The target was a DUF4440 domain-containing protein from leotiomyceta.

Target sequence: MADDKTAITSLLRSYQTALNASSTSSVLELYTSDGVFMAQNFSTAVGTEAIAAAYDKTFAMITLSVDFDIIEIVPMNGEYAFARTASAGKVQLKSGGESAEVNQELFVLRKENGDWKIARYCFSSTLPPH

Starting nanobody, numbered sequentially along the chain: QVQLVESGGGLVQAGGSLRLSCAASGSSFSDNDMGWYRQAPGKERELVAAITSDGITIYADSVKGRFTISRDNAKNTVYLQMNSLKPEDTAVYYCNFVLVLLFGSIIPTNPYWGKGTPVTVSS

Modelled complex:
Amino acid sequence: MADDKTAITSLLRSYQTALNASSTSSVLELYTSDGVFMAQNFSTAVGTEAIAAAYDKTFAMITLSVDFDIIEIVPMNGEYAFARTASAGKVQLKSGGESAEVNQELFVLRKENGDWKIARYCFSSTLPPH
Amino acid sequence: QVQLVESGGGLVQAGGSLRLSCAASGSSFSDNDMGWYRQAPGKERELVAAITSDGITIYADSVKGRFTISRDNAKNTVYLQMNSLKPEDTAVYYCNFVLVLLFGSIIPTNPYWGKGTPVTVSS
Repeated sequence: MADDKTAITSLLRSYQTALNASSTSSVLELYTSDGVFMAQNFSTAVGTEAIAAAYDKTFAMITLSVDFDIIEIVPMNGEYAFARTASAGKVQLKSGGESAEVNQELFVLRKENGDWKIARYCFSSTLPPH
Repeated sequence: QVQLVESGGGLVQAGGSLRLSCAASGSSFSDNDMGWYRQAPGKERELVAAITSDGITIYADSVKGRFTISRDNAKNTVYLQMNSLKPEDTAVYYCNFVLVLLFGSIIPTNPYWGKGTPVTVSS
């Protein structure tokens, strides 16, 4: 039986890779079909079309270079888990300029067709507005 | 083509209040996020507050609880209600269109700033 923590770690690394590649299609593959994305300062994105629009808008304007620190992974009932992460990285604007960003994240994860996926994702900055 | 006109500044005693207005020309005001910035003599311009097109508000720590940003899309106007003013709030205040980013950054998008509206808070 595959270790769920190992599979979830791979999912979170794939998410990191998709963000750093600015790839909306790669991000969407990692969400459940009923996924929800709750970004700081954005309206909640519910479902695949809204999620795609949120990431497309973001990647049109910025390039990300982020690293996730996986703080805990808590499997629950074989079908649900949550993960808590901290991330650090650089945001480069395509219009010019850059900023350093530090975030804390909560992922609610669920199996969909035997694969671990992101069901709910919420994050907030640990820096003041800048 | 887009013009931003700040008004409502003046001289006020510490503990007092002022309401700043920013009138924007252009057809897309309601689709844009808006921000207030301030610049004190010899200092860099800094973010004070921002409001998204859907009404989410964001404040610098130094003004939280004292300042309120709001918008009236019918009038193409953004407001800054400033209460419990302190001498440290003395600055020229500017509005701009902004882009609120996923990861907390708020970036002004119009490189042409207005003249601003001066605020002086006396002790």

Every structure and change in binding here was computed, and none was confirmed by measurement.

## Candidate 1

We began with T52K+L102F. In the binder's CDR2, Thr52 grazed the target's Asn41, while Leu102 in CDR3 lay against the target's Phe37, Ala39, Phe42 and Thr58. The short version: likely better binding, so both swaps were carried forward.

Lys52 made only glancing contact. Phe102 kept leucine's partners and added the target's Phe123, as binder Phe103 shifted from that residue to the target's Val91. The larger ring may have filled this nonpolar patch better, though neither swap was tested alone.

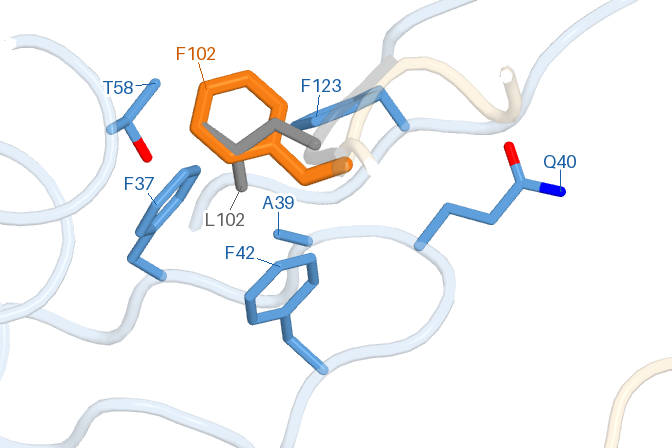
L102F near target Phe37, Phe42 and Phe123, with the old side chain gray, the new one orange and target residues blue. In every panel, a dashed line is a polar contact in that particular model; only those that persist from model to model count as bonds in the text.

## Candidate 2

Next came F102E+F103P+S105H, all in CDR3. Phe102 occupied that patch, Phe103 touched the target's Ile62, Leu64, Val91 and Glu101, and Ser105 hydrogen-bonded to its Ser99, Glu101 and His130. Versus the best design so far, this was probably a far weaker binder.

No reliable complex emerged. Burying a charge while removing both rings was plausibly too costly.

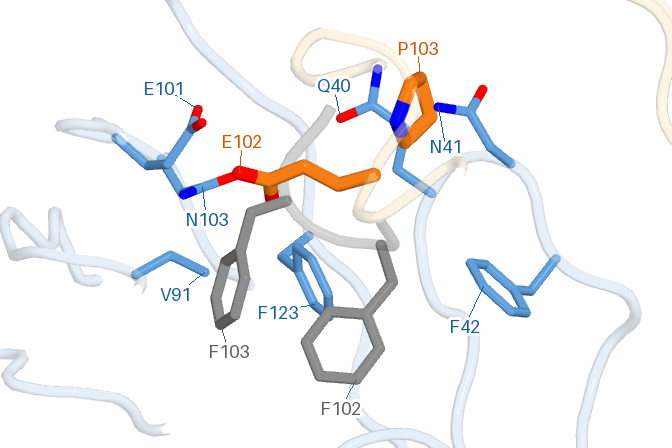
F102E+F103P laid onto the earlier pose, near target Phe42, Val91 and Phe123.

## Candidate 3

L101Y+F102H+I106Q also changed CDR3. Leu101 touched the target's Ile62 and Val91, Phe102 sat in its patch, and Ile106 shared a backbone hydrogen bond with the target's His130. The prediction placed it far below the best design so far.

Its position on the target was uncertain. Each swap added polarity to a greasy loop, which may have made the loop harder to bury.

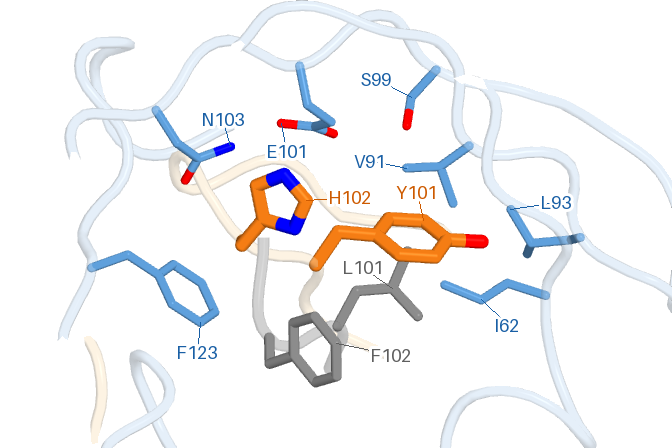
F102H+L101Y laid onto the earlier pose, near target Ile62, Val91 and Phe123.

## Candidate 4

In I56N+I58M+F103Y, both CDR2 isoleucines had rested on the target's Asn41, with Ile56 also covering its Phe42. Phe103 had been lodged beside the target's Leu64. The predicted effect was unfavorable for binding.

Met58 kept its contact, but Asn56 only brushed Asn41. Tyr103 touched the target's Leu64 and Phe123, losing its Ile62, Val91 and Glu101. Either the uncovered Phe42 or the added hydroxyl could have been responsible.

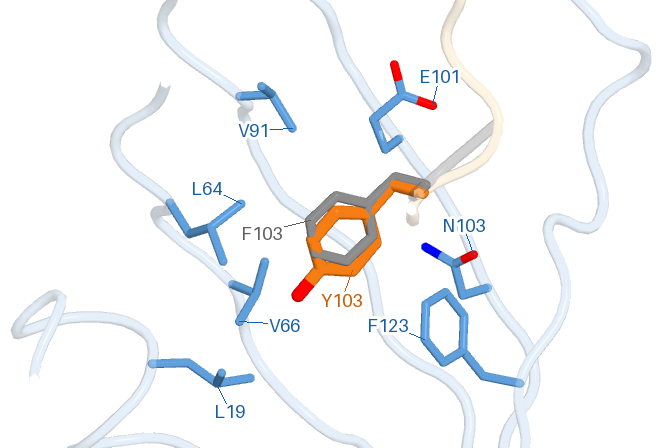
F103Y near target Leu64, Val91 and Phe123.

## Candidate 5

Y59M+L99A+L101F replaced Tyr59, which skimmed the target's Pro129; Leu99, which leaned on its Met61; and Leu101, beside its Ile62 and Val91. Following these swaps, the binder was expected to hold about as tightly as the best design so far, which we kept.

Met59 stayed peripheral. Ala99 nearly let go of Met61, but Phe101 reached it, along with the target's Ile62 and Leu93. Binder Phe102 gained contact while Phe103 and Ser105 lost some, so the changes may have cancelled.

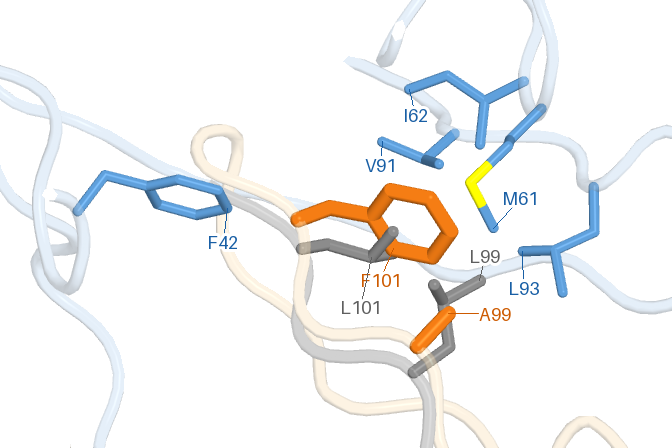
L101F+L99A near target Met61, Ile62 and Leu93.

## Candidate 6

For V100Y+S105N, Val100 had sat lightly against the target's Asn41 and Phe42, and Ser105 had bonded to its Ser99, Glu101 and His130. In short: likely much worse binding.

The model could not place this binder with confidence. Both side chains grew, so crowding was a possible cause.

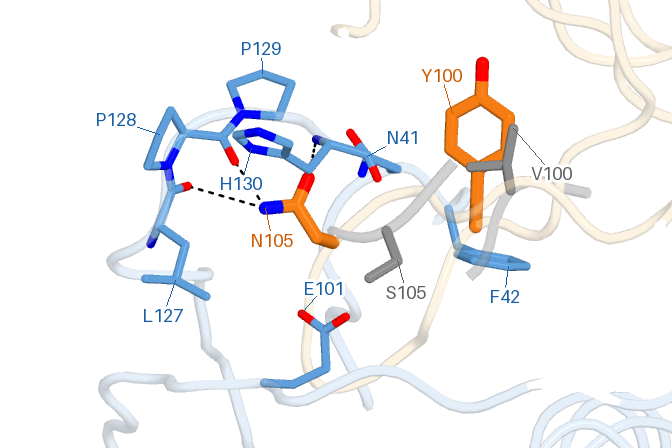
S105N+V100Y near target Asn41, Glu101 and His130.

## Candidate 7

I56V+F102S+G104Y altered Ile56, over the target's Asn41 and Phe42; Phe102, in the nonpolar patch; and Gly104, just touching the target's Gln40, Asn41 and His130. Against the best design so far, it was probably much the weaker binder.

There was no dependable pose. Serine offered little nonpolar surface, and tyrosine may not have fitted the turn that glycine allowed.

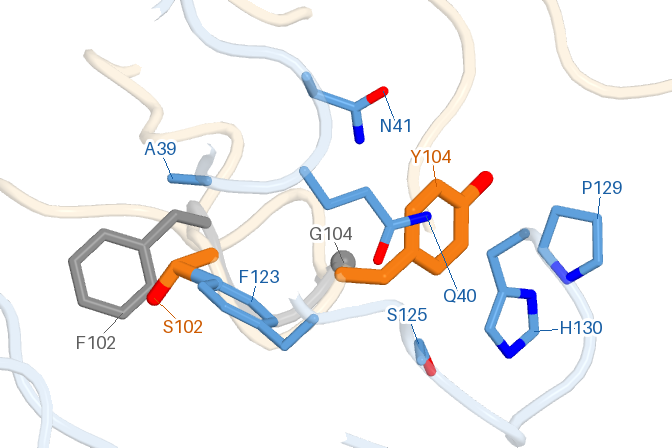
F102S+G104Y near target Gln40, Asn41 and Phe123.

## Candidate 8

Then came D54T+L101Y. Asp54 in CDR2 grazed the target's Ser43, and Leu101 met its Ile62 and Val91. Modelling put the pair well below the best design so far.

The binding mode was unresolved. Phenylalanine had been accommodated at 101 in candidate 5, so tyrosine's hydroxyl was a suspect, as was losing the aspartate.

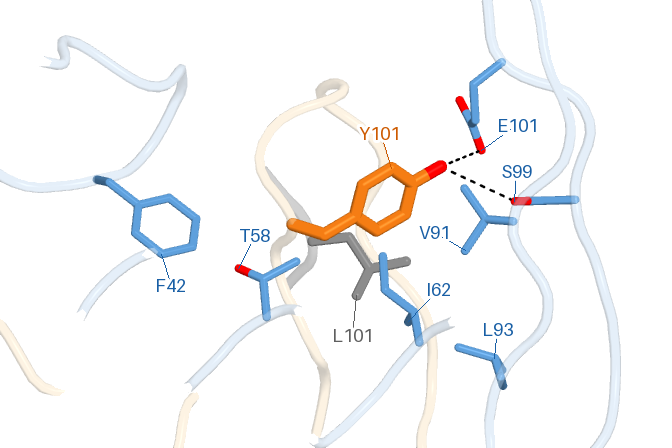
L101Y near target Ile62, Val91 and Leu93.

## Candidate 9

K52M+V100Y+S105H changed Lys52 and Val100, both at the fringe of the target's Asn41 and Phe42, and Ser105, bonded to its Ser99, Glu101 and His130. The computed effect was strongly unfavorable.

No convincing complex formed. V100Y and S105H had each appeared in an earlier setback, hinting at limited room without isolating either.

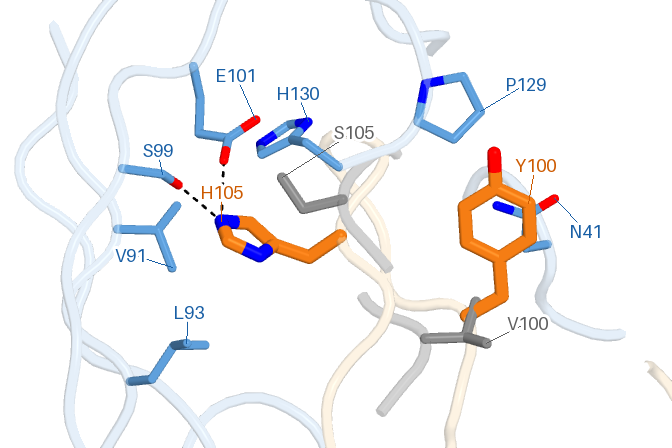
S105H+V100Y near target Asn41, Glu101 and His130.

## Candidate 10

N32K+S105G paired Asn32 in CDR1, which had no steady target contact, with the hydrogen-bonding Ser105. After these swaps, the binder was predicted to bind more tightly, and it became the best design so far.

Lys32 made no lasting contact either, and Gly105 only brushed the target's Glu101 and His130. The contacts did not explain the gain, but they suggested that serine's hydrogen bonds were dispensable here.

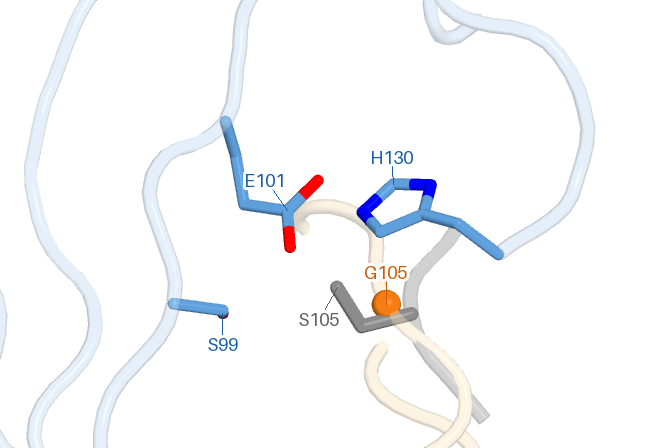
S105G near target Ser99, Glu101 and His130.

## Candidate 11

With I56D+F103L, Ile56 had covered the target's Asn41 and Phe42. Phe103 had by now settled against the target's Leu19, Thr58 and Leu64, its backbone bonded to the target's Asn103. The short version: likely far worse binding.

The pose became unreliable. Aspartate was a poor chemical match for Phe42, and leucine may have underfilled the ring's pocket.

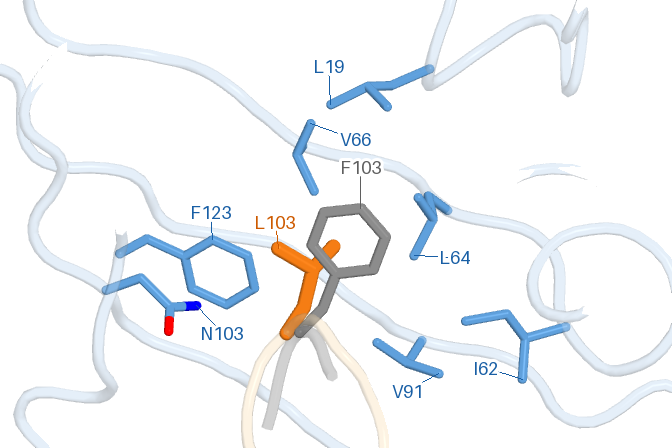
F103L near target Leu19, Leu64 and Asn103.

## Candidate 12

F102P+G105S+T109I stayed within CDR3. Phe102 touched the target's Phe37, Ala39, Phe42, Tyr55, Thr58 and Phe123; Gly105 skimmed its Glu101 and His130; and Thr109 had no steady contact. Versus the best design so far, this was probably a much stronger binder, and all three swaps were kept.

Pro102 retained only Phe42, the restored Ser105 bonded to Glu101 and His130, and Ile109 stayed off the interface. Binder Val100 now pressed on the target's Asn41, while Leu101 gained a backbone hydrogen bond to Asn41 and contact with the target's Leu93. Proline restricts the backbone and may have shaped the loop favorably, although the credit belonged to the set.

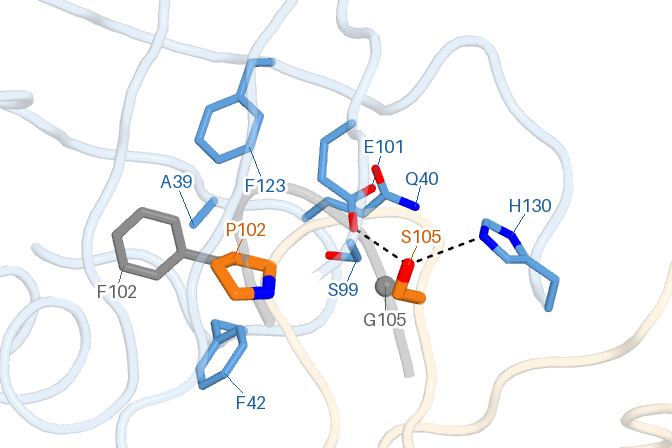
F102P+G105S near target Phe42, Glu101 and His130.

## Candidate 13

I56N+I107Y exchanged Ile56, on the target's Asn41 and Phe42, and Ile107 in CDR3, on its Leu93. The calculation ranked it far below the best design so far.

Asn56 made no steady contact. Tyr107 still reached Leu93, but binder Leu101 no longer did, and binder Phe103 and Gly104 lost backbone bonds to the target's Asn41 and His130, respectively. As in candidate 4, asparagine left Phe42 uncovered, and the tyrosine may also have displaced the loop.

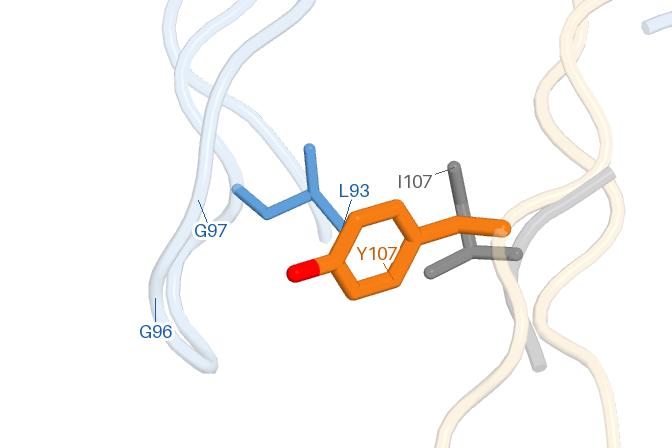
I107Y near target Leu93, Gly96 and Gly97.

## Candidate 14

K52N+V100H involved two binder residues that now both rested on the target's Asn41. The predicted effect on binding was very unfavorable.

The binder had no trustworthy placement. Shortening one neighbor and enlarging the other may have spoiled the fit around Asn41.

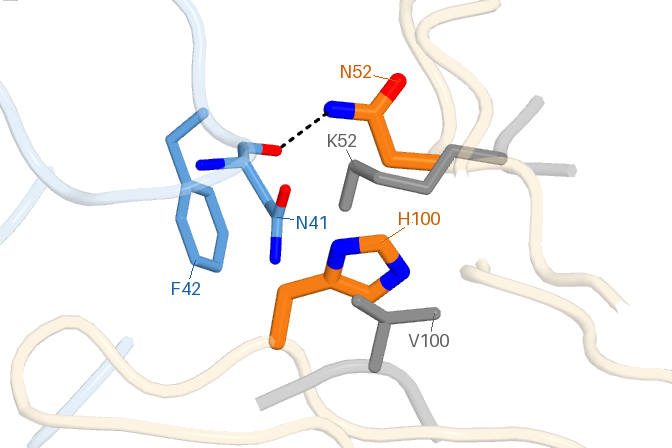
V100H+K52N near target Asn41 and Phe42.

## Candidate 15

In Y59H+P102I+F103M, Tyr59 had grazed the target's Pro129 and Pro102 had touched its Phe42. Phe103 had nestled among the target's Ile62, Leu64, Val91, Glu101, Asn103 and Phe123, with a backbone bond to its Asn41. With these swaps, the binder was expected to bind far less tightly.

No clear pose was found. Both CDR3 replacements were nonpolar, suggesting that shape and rigidity mattered as well as greasiness.

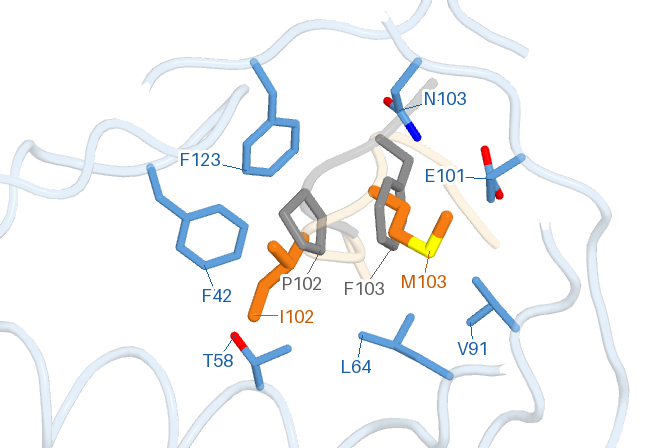
F103M+P102I laid onto the earlier pose, near target Phe42, Leu64 and Phe123.

## Candidate 16

D54T+I58T returned to CDR2, where Asp54 brushed the target's Ser43 and Ile58 bridged its Asn41 and Pro129. Briefly: likely much worse binding.

Thr54 had no steady contact, and Thr58 kept only Pro129. The shorter side chain at 58 apparently could not span the gap, though losing the charge at 54 may also have counted.

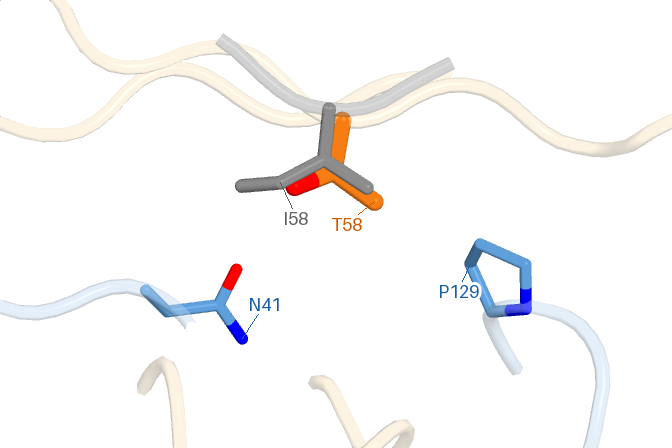
I58T near target Asn41 and Pro129.

## Candidate 17

I58V+S105N changed that same bridging Ile58, and Ser105, bonded to the target's Glu101 and His130. Compared with the best design so far, it was probably the weaker binder.

Val58, like threonine, kept Pro129 and lost Asn41. Asn105 bonded to the target's Ser99 and Glu101 and pressed against Glu101 and His130, while binder Gly104 lost a backbone bond to His130. The new contacts seemingly did not repay those losses.

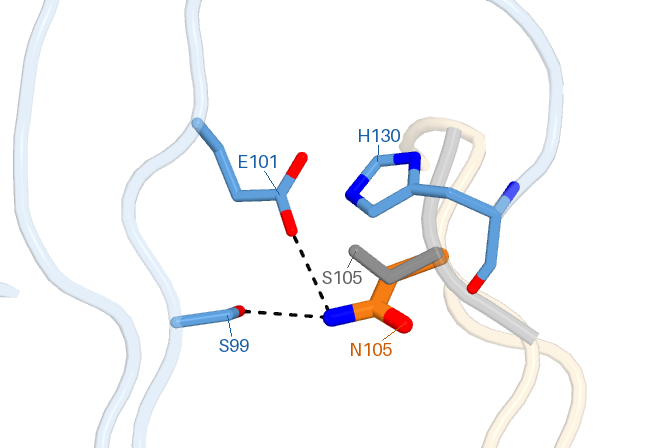
S105N near target Ser99, Glu101 and His130.

## What the predictions favored

Candidate 12 was the best overall, with a confidently modelled interface and predicted binding far better than the start. Its net swaps were N32K+T52K+L102P+T109I.

Final sequence: QVQLVESGGGLVQAGGSLRLSCAASGSSFSDKDMGWYRQAPGKERELVAAIKSDGITIYADSVKGRFTISRDNAKNTVYLQMNSLKPEDTAVYYCNFVLVLPFGSIIPINPYWGKGTPVTVSS

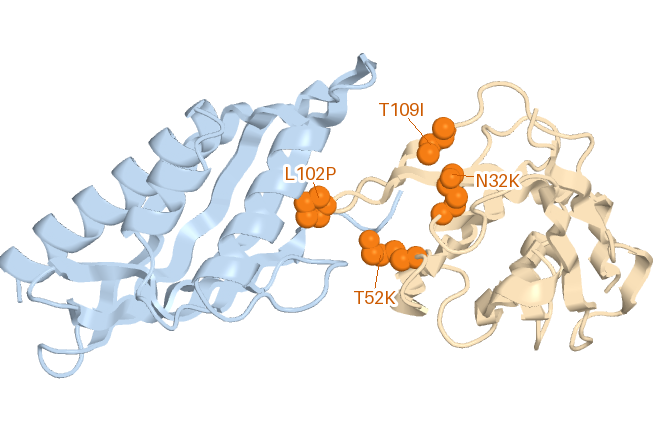
The final complex, with the target pale blue, the binder pale orange and side chains that differ from the start as orange spheres.

Because swaps always came in groups, these preferences remained inferences. The predictions favored a largely nonpolar CDR3, with Phe103 anchored among the target's Ile62, Leu64, Val91 and Phe123, and Pro102 against its Phe42. Binder Leu101 and Ile107 covered the target's Leu93, and Leu99 met its Met61. Gly104 and Ile106 held the target's His130 through their backbones, while position 105 suited a small residue, serine or glycine.

Around the target's Asn41, the predictions favored a compact Val100, Lys52, and nonpolar side chains with isoleucine's reach at 56 and 58, extending to the target's Phe42 and Pro129. Framework Leu47 backed this up against the target's Pro129 and His130.

They disfavored combinations with polar or shortened residues at binder positions 56 and 58, threonine at 54, rings at 100, 104 or 105, tyrosine at 101 or 107, polar side chains at 102, or any tested replacement for Phe103.